# Mutating a minibinder against a BLUF domain-containing protein

The target was a BLUF domain-containing protein from Rhodothermales.

Target sequence: MDDLYALVYVSEAVSPFTEAELDTLLEVSRAYNRRLGVTGFLAYEDPVAEERPGTFVQRIEGPRDAVRDVFEQRILPATRHVNVEVKMEGAIRQRTFGDWTMAFQRRAADDPEGFDHLVDRLGPPPA

Starting minibinder: MKKEFEEVEVELPVDGKTYNALKIKEAKDGYSLLAQENVNGKIKYTVFKINKKDPSTLTMKSVSKEEAEELLKSA

Structure prediction before any mutation:
Amino acid sequence: MDDLYALVYVSEAVSPFTEAELDTLLEVSRAYNRRLGVTGFLAYEDPVAEERPGTFVQRIEGPRDAVRDVFEQRILPATRHVNVEVKMEGAIRQRTFGDWTMAFQRRAADDPEGFDHLVDRLGPPPA
Amino acid sequence: MKKEFEEVEVELPVDGKTYNALKIKEAKDGYSLLAQENVNGKIKYTVFKINKKDPSTLTMKSVSKEEAEELLKSA
């Protein structure tokens, strides 16, 4: 498989996600990813009251058409988030999260690794 | 060893590093682990949920020190 692809985006939750809503999101998204051979990592960082919304960052990996399908058919049209911004997109030589249909991390708003640092760590394709 | 918890190694997806974690809950189809990590001089506590039927579905949750201590007391 010579044409692996990755995409990293960030977005803002329209309203805070509950644990049950995150569980449902994960179940549906993981099933979709598995069918298309997509792997990746998703994080949700809890909001700060009314000062800062909950945020998502996700890296998805797989064949280019599959990655684009997940992004265009599931991520972009989803109504629970807005301000979707692609941070990195392109060909990669190997998967970073190949063992995971979607590994997931729920982060406290005061996580010692700042959200921007996590985004940067997910963005670059391997050399 | 005088620990009440089984130690389990868990590999973090992002960097591939292995951490020693304490199994704090076990159920028929999975288990929960508690790990701590030094991140630039700050301690981060993470609960991992492992699904034995589908290990590709790892879930992690950041918890406070107080919550981690309560989990250890109630496990």
């Amino acid at each position: 498989m010579d044409d692996l692809y990755a995409l990293v985006y960030v977005s803002e939750a329209v309203s805070p996600f509950t644990e049950a809503e995150l569980d449902t999101l994960l179940e549906v998204s993981r099933a979709y990813n598995r069918r298309l051979g997509v792997t990746g990592f998703l994080a949700y960082e809890d909001p700060v009251a009314e000062e800062r919304p909950g945020t998502f960052v996700q890296r998805i990996e797989g064949p280019r058409d599959a990655v684009r399908d997940v992004f265009e058919q599931r991520i972009l049209p989803a109504t629970r988030h807005v301000n979707v911004e692609v941070k990195m997109e392109g060909a990669i030589r190997q998967r970073t999260f190949g063992d995971w249909t979607m590994a997931f991390q729920r982060r406290a708003a005061d996580d010692p690794e700042g959200f921007d640092h996590l985004v940067d760590r997910l963005g670059p394709p391997p050399a | 060893m005088k620990k009440e918890f089984e130690e389990v190694e868990v590999e973090l997806p992002v960097d591939g590093k292995t951490y020693n974690a304490l199994k704090i809950k076990e159920a028929k189809d999975g288990y929960s682990l508690l790990a701590q990590e030094n991140v630039n001089g700050k301690i981060k506590y993470t609960v991992f949920k492992i699904n034995k039927k589908d290990p590709s579905t790892l879930t992690m949750k950041s918890v406070s020190k107080e919550e981690a201590e309560e989990l250890l007391k109630s496990a």

All structures and outcomes described here came from computational prediction, not measurement, and real binding may differ.

## T57V

The mutation T57V, in the binder loop leading into strand 5, ranked lower than the starting design, which remained the baseline. T57 had rested against the target's R30 and hydrogen bonded to it through the backbone. Valine still touched R30 but lost the bond, and the binder's neighboring S56 lost contact with target W100 and a hydrogen bond to target T101. Threonine and valine are similar in shape, so the hydroxyl may have helped hold this loop in position.

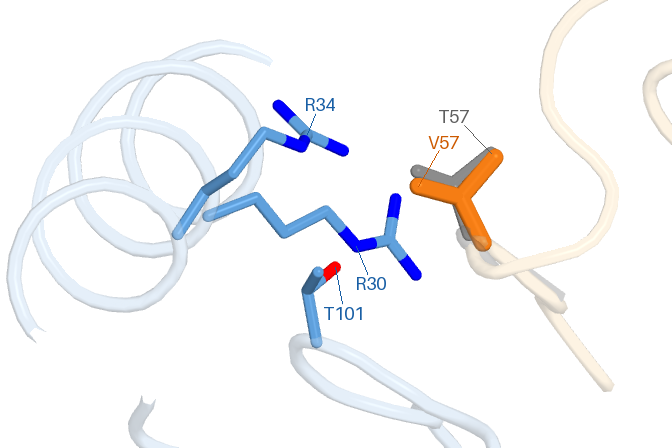
T57V beside target R30, R34 and T101, with the old side chain in gray, the new one in orange and the target's residues in blue. Dashes in these pictures mark polar contacts in a single prediction; the discussion ignores those that don't recur across predictions.

## K42P

With K42P in strand 4, the binder ranked far lower. The lysine had lain against P112 in a target loop, whereas proline made no lasting contact. The binder's K44 also stopped packing against target D111 and P112. Proline lacks a backbone NH and fits poorly in most strand positions, so it probably distorted this part of the sheet.

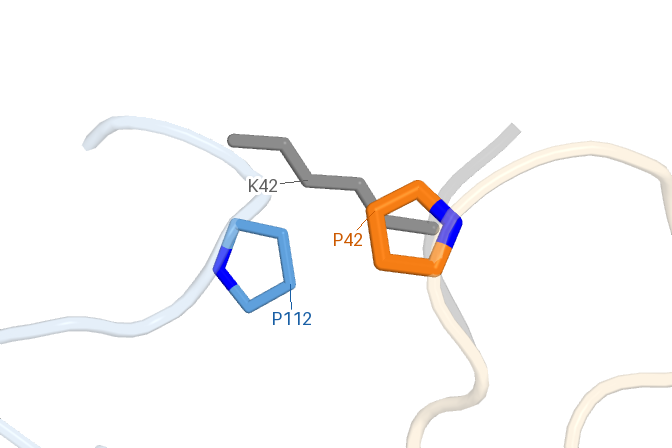
K42P, shown with the target's P112.

## K61I

K61I, in binder strand 5, ranked higher and became the new baseline. The lysine had placed a positive charge near the target's R106, which is also positive. Isoleucine instead nestled against that arginine, and the binder's S62 gained a hydrogen bond to the R106 backbone. Relief of charge repulsion is a plausible explanation, perhaps helped by isoleucine's natural preference for strands.

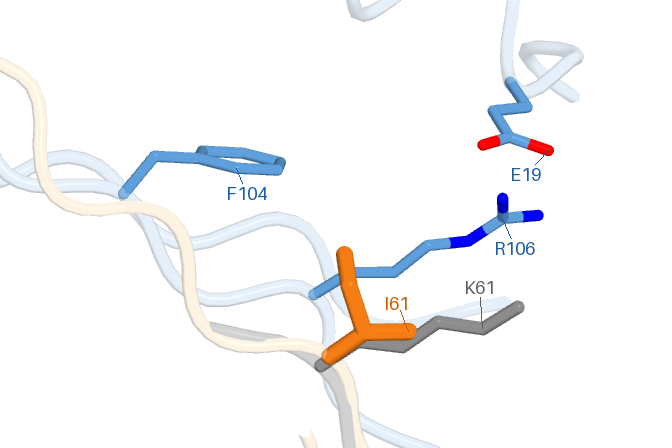
K61I with target residues E19, F104 and R106.

## S56V

Replacing a binder loop serine through S56V gave a lower-ranking design, and the mutation was dropped. Valine preserved the contact with target W100 and the backbone pairing with target T101, but the remaining hydrogen bonding to T101 disappeared. So did the salt bridges from binder K49 to target E19 and from binder D54 to target R34. A small polar side chain seems to suit this spot, since valine is bulkier and has no hydroxyl to offer.

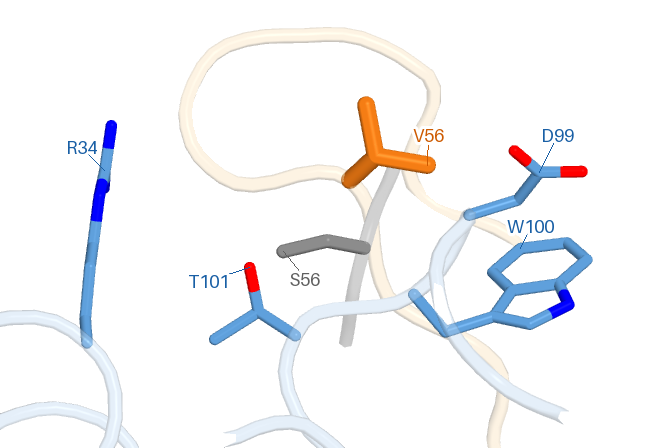
S56V near the target's R34, D99, W100 and T101.

## S62E

The design carrying S62E, in binder strand 5, ranked higher, so this mutation joined K61I in the baseline. Glutamate gave up serine's side-chain hydrogen bond to target R106 while keeping the backbone pairing there and the contact with R107. It also reached the target's A108 and D111, hydrogen bonding to the A108 backbone. That longer reach apparently outweighed the cost of bringing a negative charge near target D110 and D111.

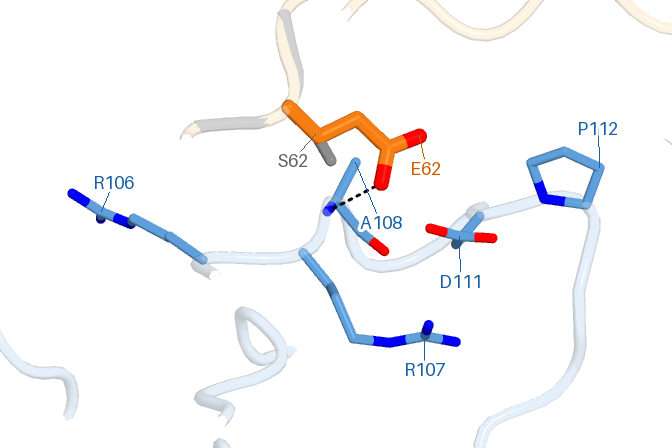
S62E alongside target R106, R107, A108, D111 and P112.

## V14L

V14L, in the loop after binder strand 1, ranked about level with the baseline and was not kept. Valine had touched the target's F41, L118, R121 and L122. Leucine held on to R121 and L122 but exchanged the others for target F97. The larger side chain seems to have redistributed contacts across this mostly hydrophobic patch without improving the fit.

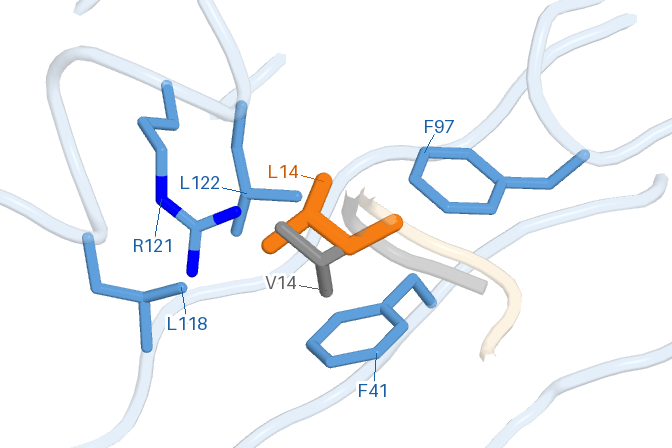
V14L among target F41, F97, L118, R121 and L122.

## L58Y

At the start of binder strand 5, L58Y ranked far lower. Tyrosine retained leucine's backbone hydrogen bonds to target R30 and F104 and added a contact with W100, while binder K44 lost touch with target P112. These modest changes hardly explain so large a drop. One possibility is that a rigid ring with a polar tip was poorly accommodated where leucine had been.

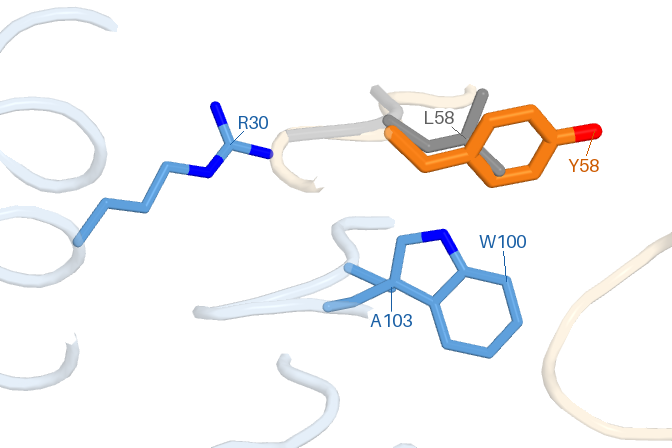
L58Y with the target's R30, W100 and A103.

## L58A

A smaller residue at the same position, L58A, ranked lower than the baseline, so leucine stayed. Alanine also kept the backbone bonds and touched target W100. Elsewhere, some packing was gained, but binder V14 lost target L118 and binder S56 lost a hydrogen bond to target T101. Both replacements reached W100 and still fared worse, which suggests that leucine's size and shape mattered more than that contact.

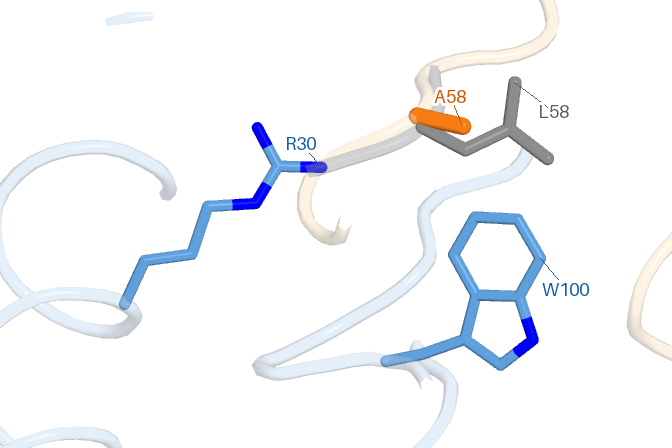
L58A next to target R30 and W100.

## P13F

Putting phenylalanine into a binder loop with P13F sent the design far lower in the ranking. Proline had sat against the target's F97, W100 and A103, whereas phenylalanine found no consistent partner. An aromatic ring might look like a natural match for that patch. However, proline also stacks well against aromatics, and its compact, constrained ring probably gave the loop a shape that phenylalanine could not maintain.

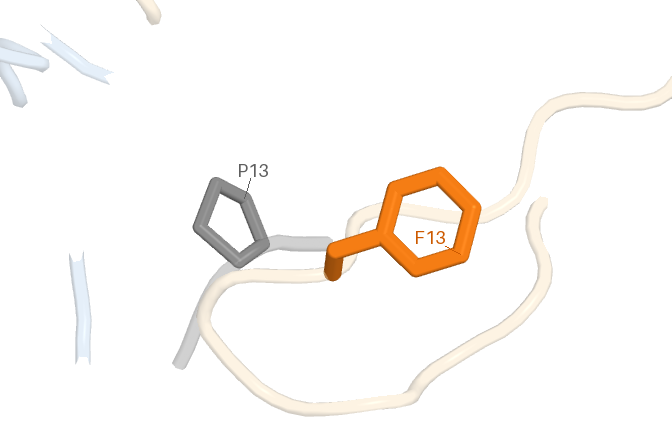
P13F, with the previous binder overlaid on the new pose and no target residue near enough to draw.

## P55S

The binder loop mutation P55S ranked lower and was discarded. Proline and serine each only grazed the target's W100, so direct contacts did not account for the result. Serine allows the backbone more freedom, and it may have loosened the loop that presents binder D54, S56 and T57 to the target.

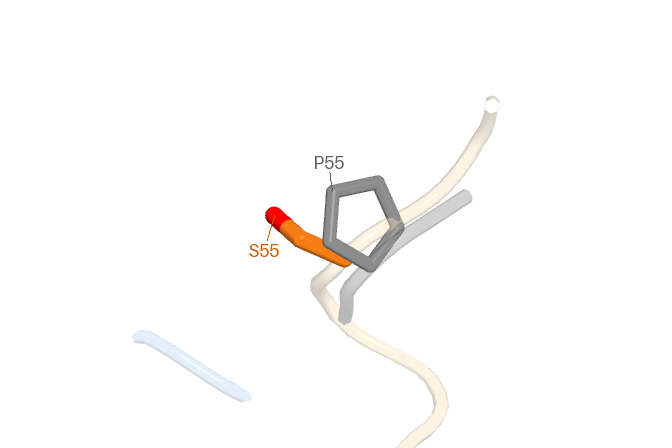
P55S, with no target residue close enough to be shown.

## V39I

V39I, in binder strand 3, left the ranking essentially unchanged, and valine was retained. Both side chains leaned on the target's P112. They are similarly branched and hydrophobic, and isoleucine's extra carbon found no new partner, which fits the neutral outcome.

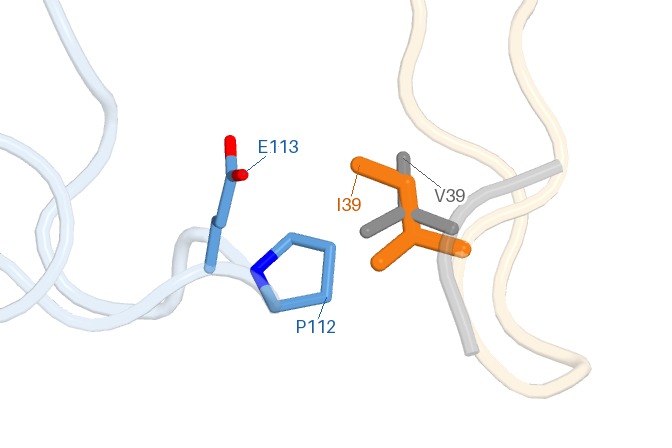
V39I beside target P112 and E113.

## L12D

Introducing a charge into binder strand 1 with L12D produced a higher-ranking design, which became the baseline. Neither leucine nor aspartate had a persistent contact with the target. Some packing was even lost, between binder V14 and target L118 and R121, and between binder I61 and target R106. The contacts therefore leave the gain unexplained, though an effect on the adjoining binder loop is conceivable.

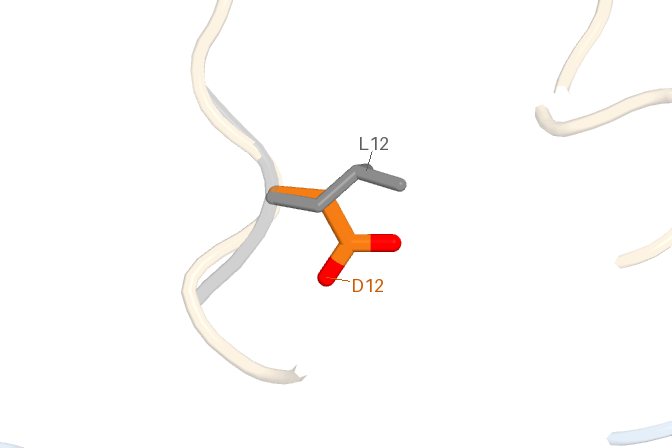
L12D, with no target residue within drawing distance.

## V14L with L12D in place

Tried on the updated baseline, V14L ranked about the same and was again left out. Here valine packed only against target F41. Leucine added target L118 and a backbone hydrogen bond to R121, and binder P13 and M60 also reached F41. Meanwhile, binder S56 lost a hydrogen bond to target T101. As before, either of these hydrophobic side chains appeared adequate, and the extra packing brought no clear benefit.

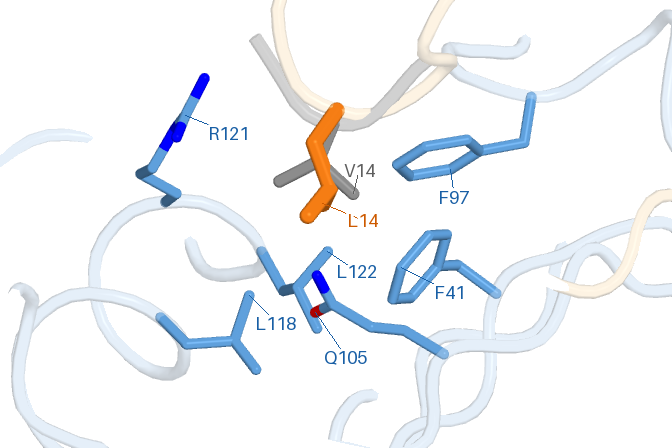
V14L with target F41, F97, Q105, L118, R121 and L122.

## E37Q

E37Q, in binder strand 3, ranked higher and was carried into the baseline. Neither residue engaged the target in a sustained way, so no direct contact explains the improvement. Glutamine keeps roughly the shape of glutamate without its charge. That might suit a strand whose V39 meets an acidic target loop, containing D110, D111 and E113, but this is speculation.

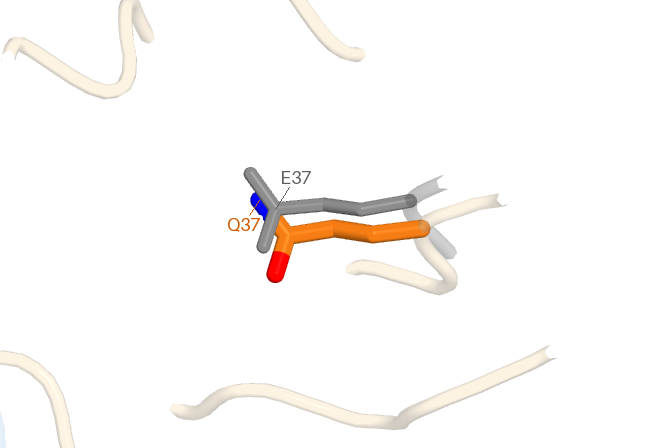
E37Q, with no target residue near enough to appear.

## M60W

The design with M60W, in the middle of binder strand 5, ranked lower, and methionine stayed. Tryptophan preserved the backbone pairing with target F104 and R106 and the contact with Q105, while spreading over F41, A103 and F104. Binder V14 gained packing too, but lost its backbone hydrogen bond to target R121. The bulky ring may have nudged that binder loop out of place, offsetting any benefit from covering more surface.

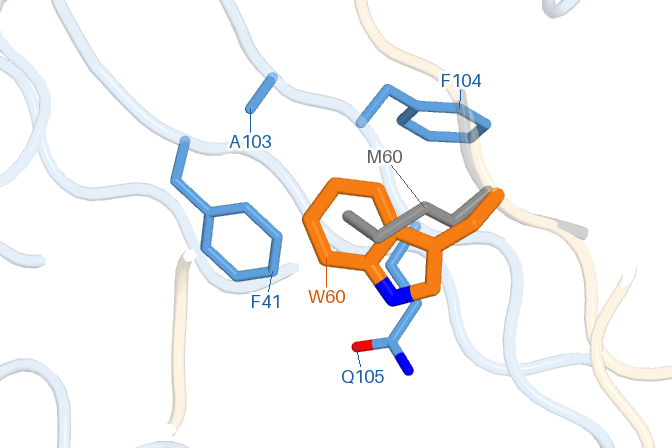
M60W against the target's F41, A103, F104 and Q105.

## V39M

V39M made little difference to the ranking and was not adopted. In this baseline, the valine in binder strand 3 touched target P112 and E113, whereas methionine touched only P112. Together with V39I, this suggests that several nonpolar side chains can cover the target's proline about equally well.

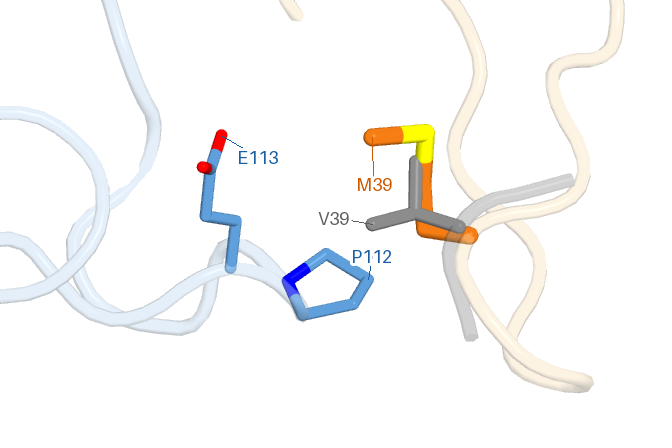
V39M near target P112 and E113.

## D54Q

Neutralizing a binder loop aspartate with D54Q gave a design that ranked on a par with the baseline, which stayed as it was. The salt bridge to target R34 vanished, and glutamine formed nothing lasting in its place. Binder S56 also lost hydrogen bonds to target R34 and T101. The bridge may have contributed little, as is common when water competes for charged groups.

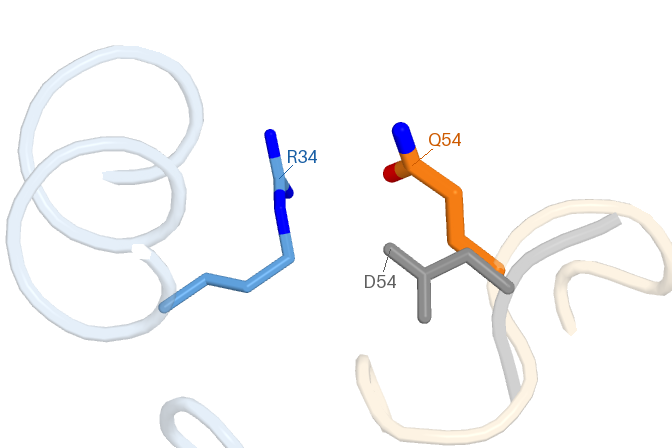
D54Q, shown with the target's R34.

## K42R

K42R, in binder strand 4, ranked neither clearly higher nor lower, so lysine remained. Arginine lay against target P112 just as lysine had. Both are long, positively charged and compatible with a strand, which is consistent with the idea that proline's problem here lay in the backbone.

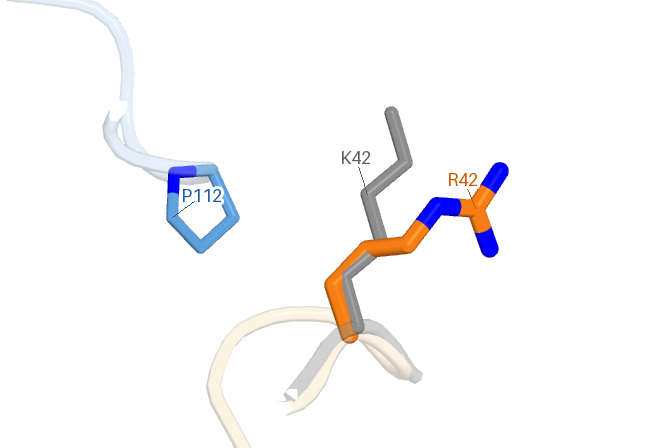
K42R beside target P112.

## L12D/E37Q/K61I/S62E

The best design combined L12D/E37Q/K61I/S62E. It ranked far higher than the starting minibinder, and its interface was predicted with confidence.

Final sequence: MKKEFEEVEVEDPVDGKTYNALKIKEAKDGYSLLAQQNVNGKIKYTVFKINKKDPSTLTMIEVSKEEAEELLKSA

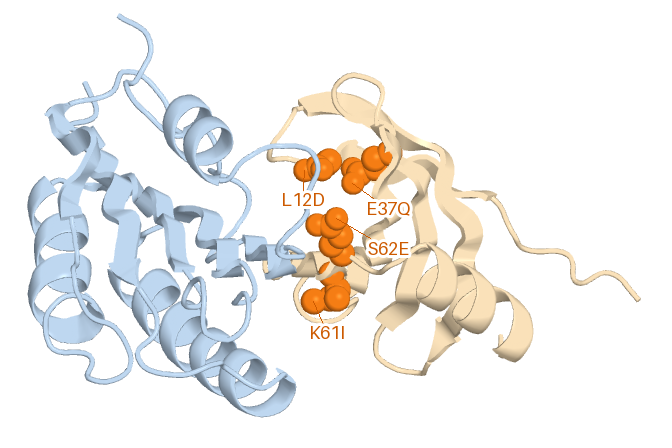
The whole final complex, with the target in pale blue, the binder in pale orange and the side chains of L12D/E37Q/K61I/S62E as orange spheres.

## What this target wants from a binder

The predictions favor a binder whose strand 5 pairs with the backbone of target F104 and R106 through positions 58, 60 and 62. Among the side chains tried, they prefer leucine at 58, methionine at 60, uncharged isoleucine at 61 near target R106, and a glutamate at 62 that reaches target A108. Large aromatics at 58 or 60 and alanine at 58 are disfavored, even though they add contacts.

In the binder's loops, the predictions favor proline at 13 against target F97 and W100, and valine or leucine at 14 by the hydrophobic patch around target F41. They also prefer proline at 55, followed by small hydroxyl-bearing residues at 56 and 57 facing target T101 and R30. Phenylalanine at 13, serine at 55 and valine at 56 or 57 all ranked lower.

Around target P112 there is more latitude: binder position 39 accepts valine, isoleucine or methionine, and 42 accepts lysine or arginine, though proline is strongly disfavored. The salt bridge from binder D54 appears dispensable. Finally, the predictions favor aspartate at 12 and glutamine at 37, so binder positions just outside the interface deserve attention too.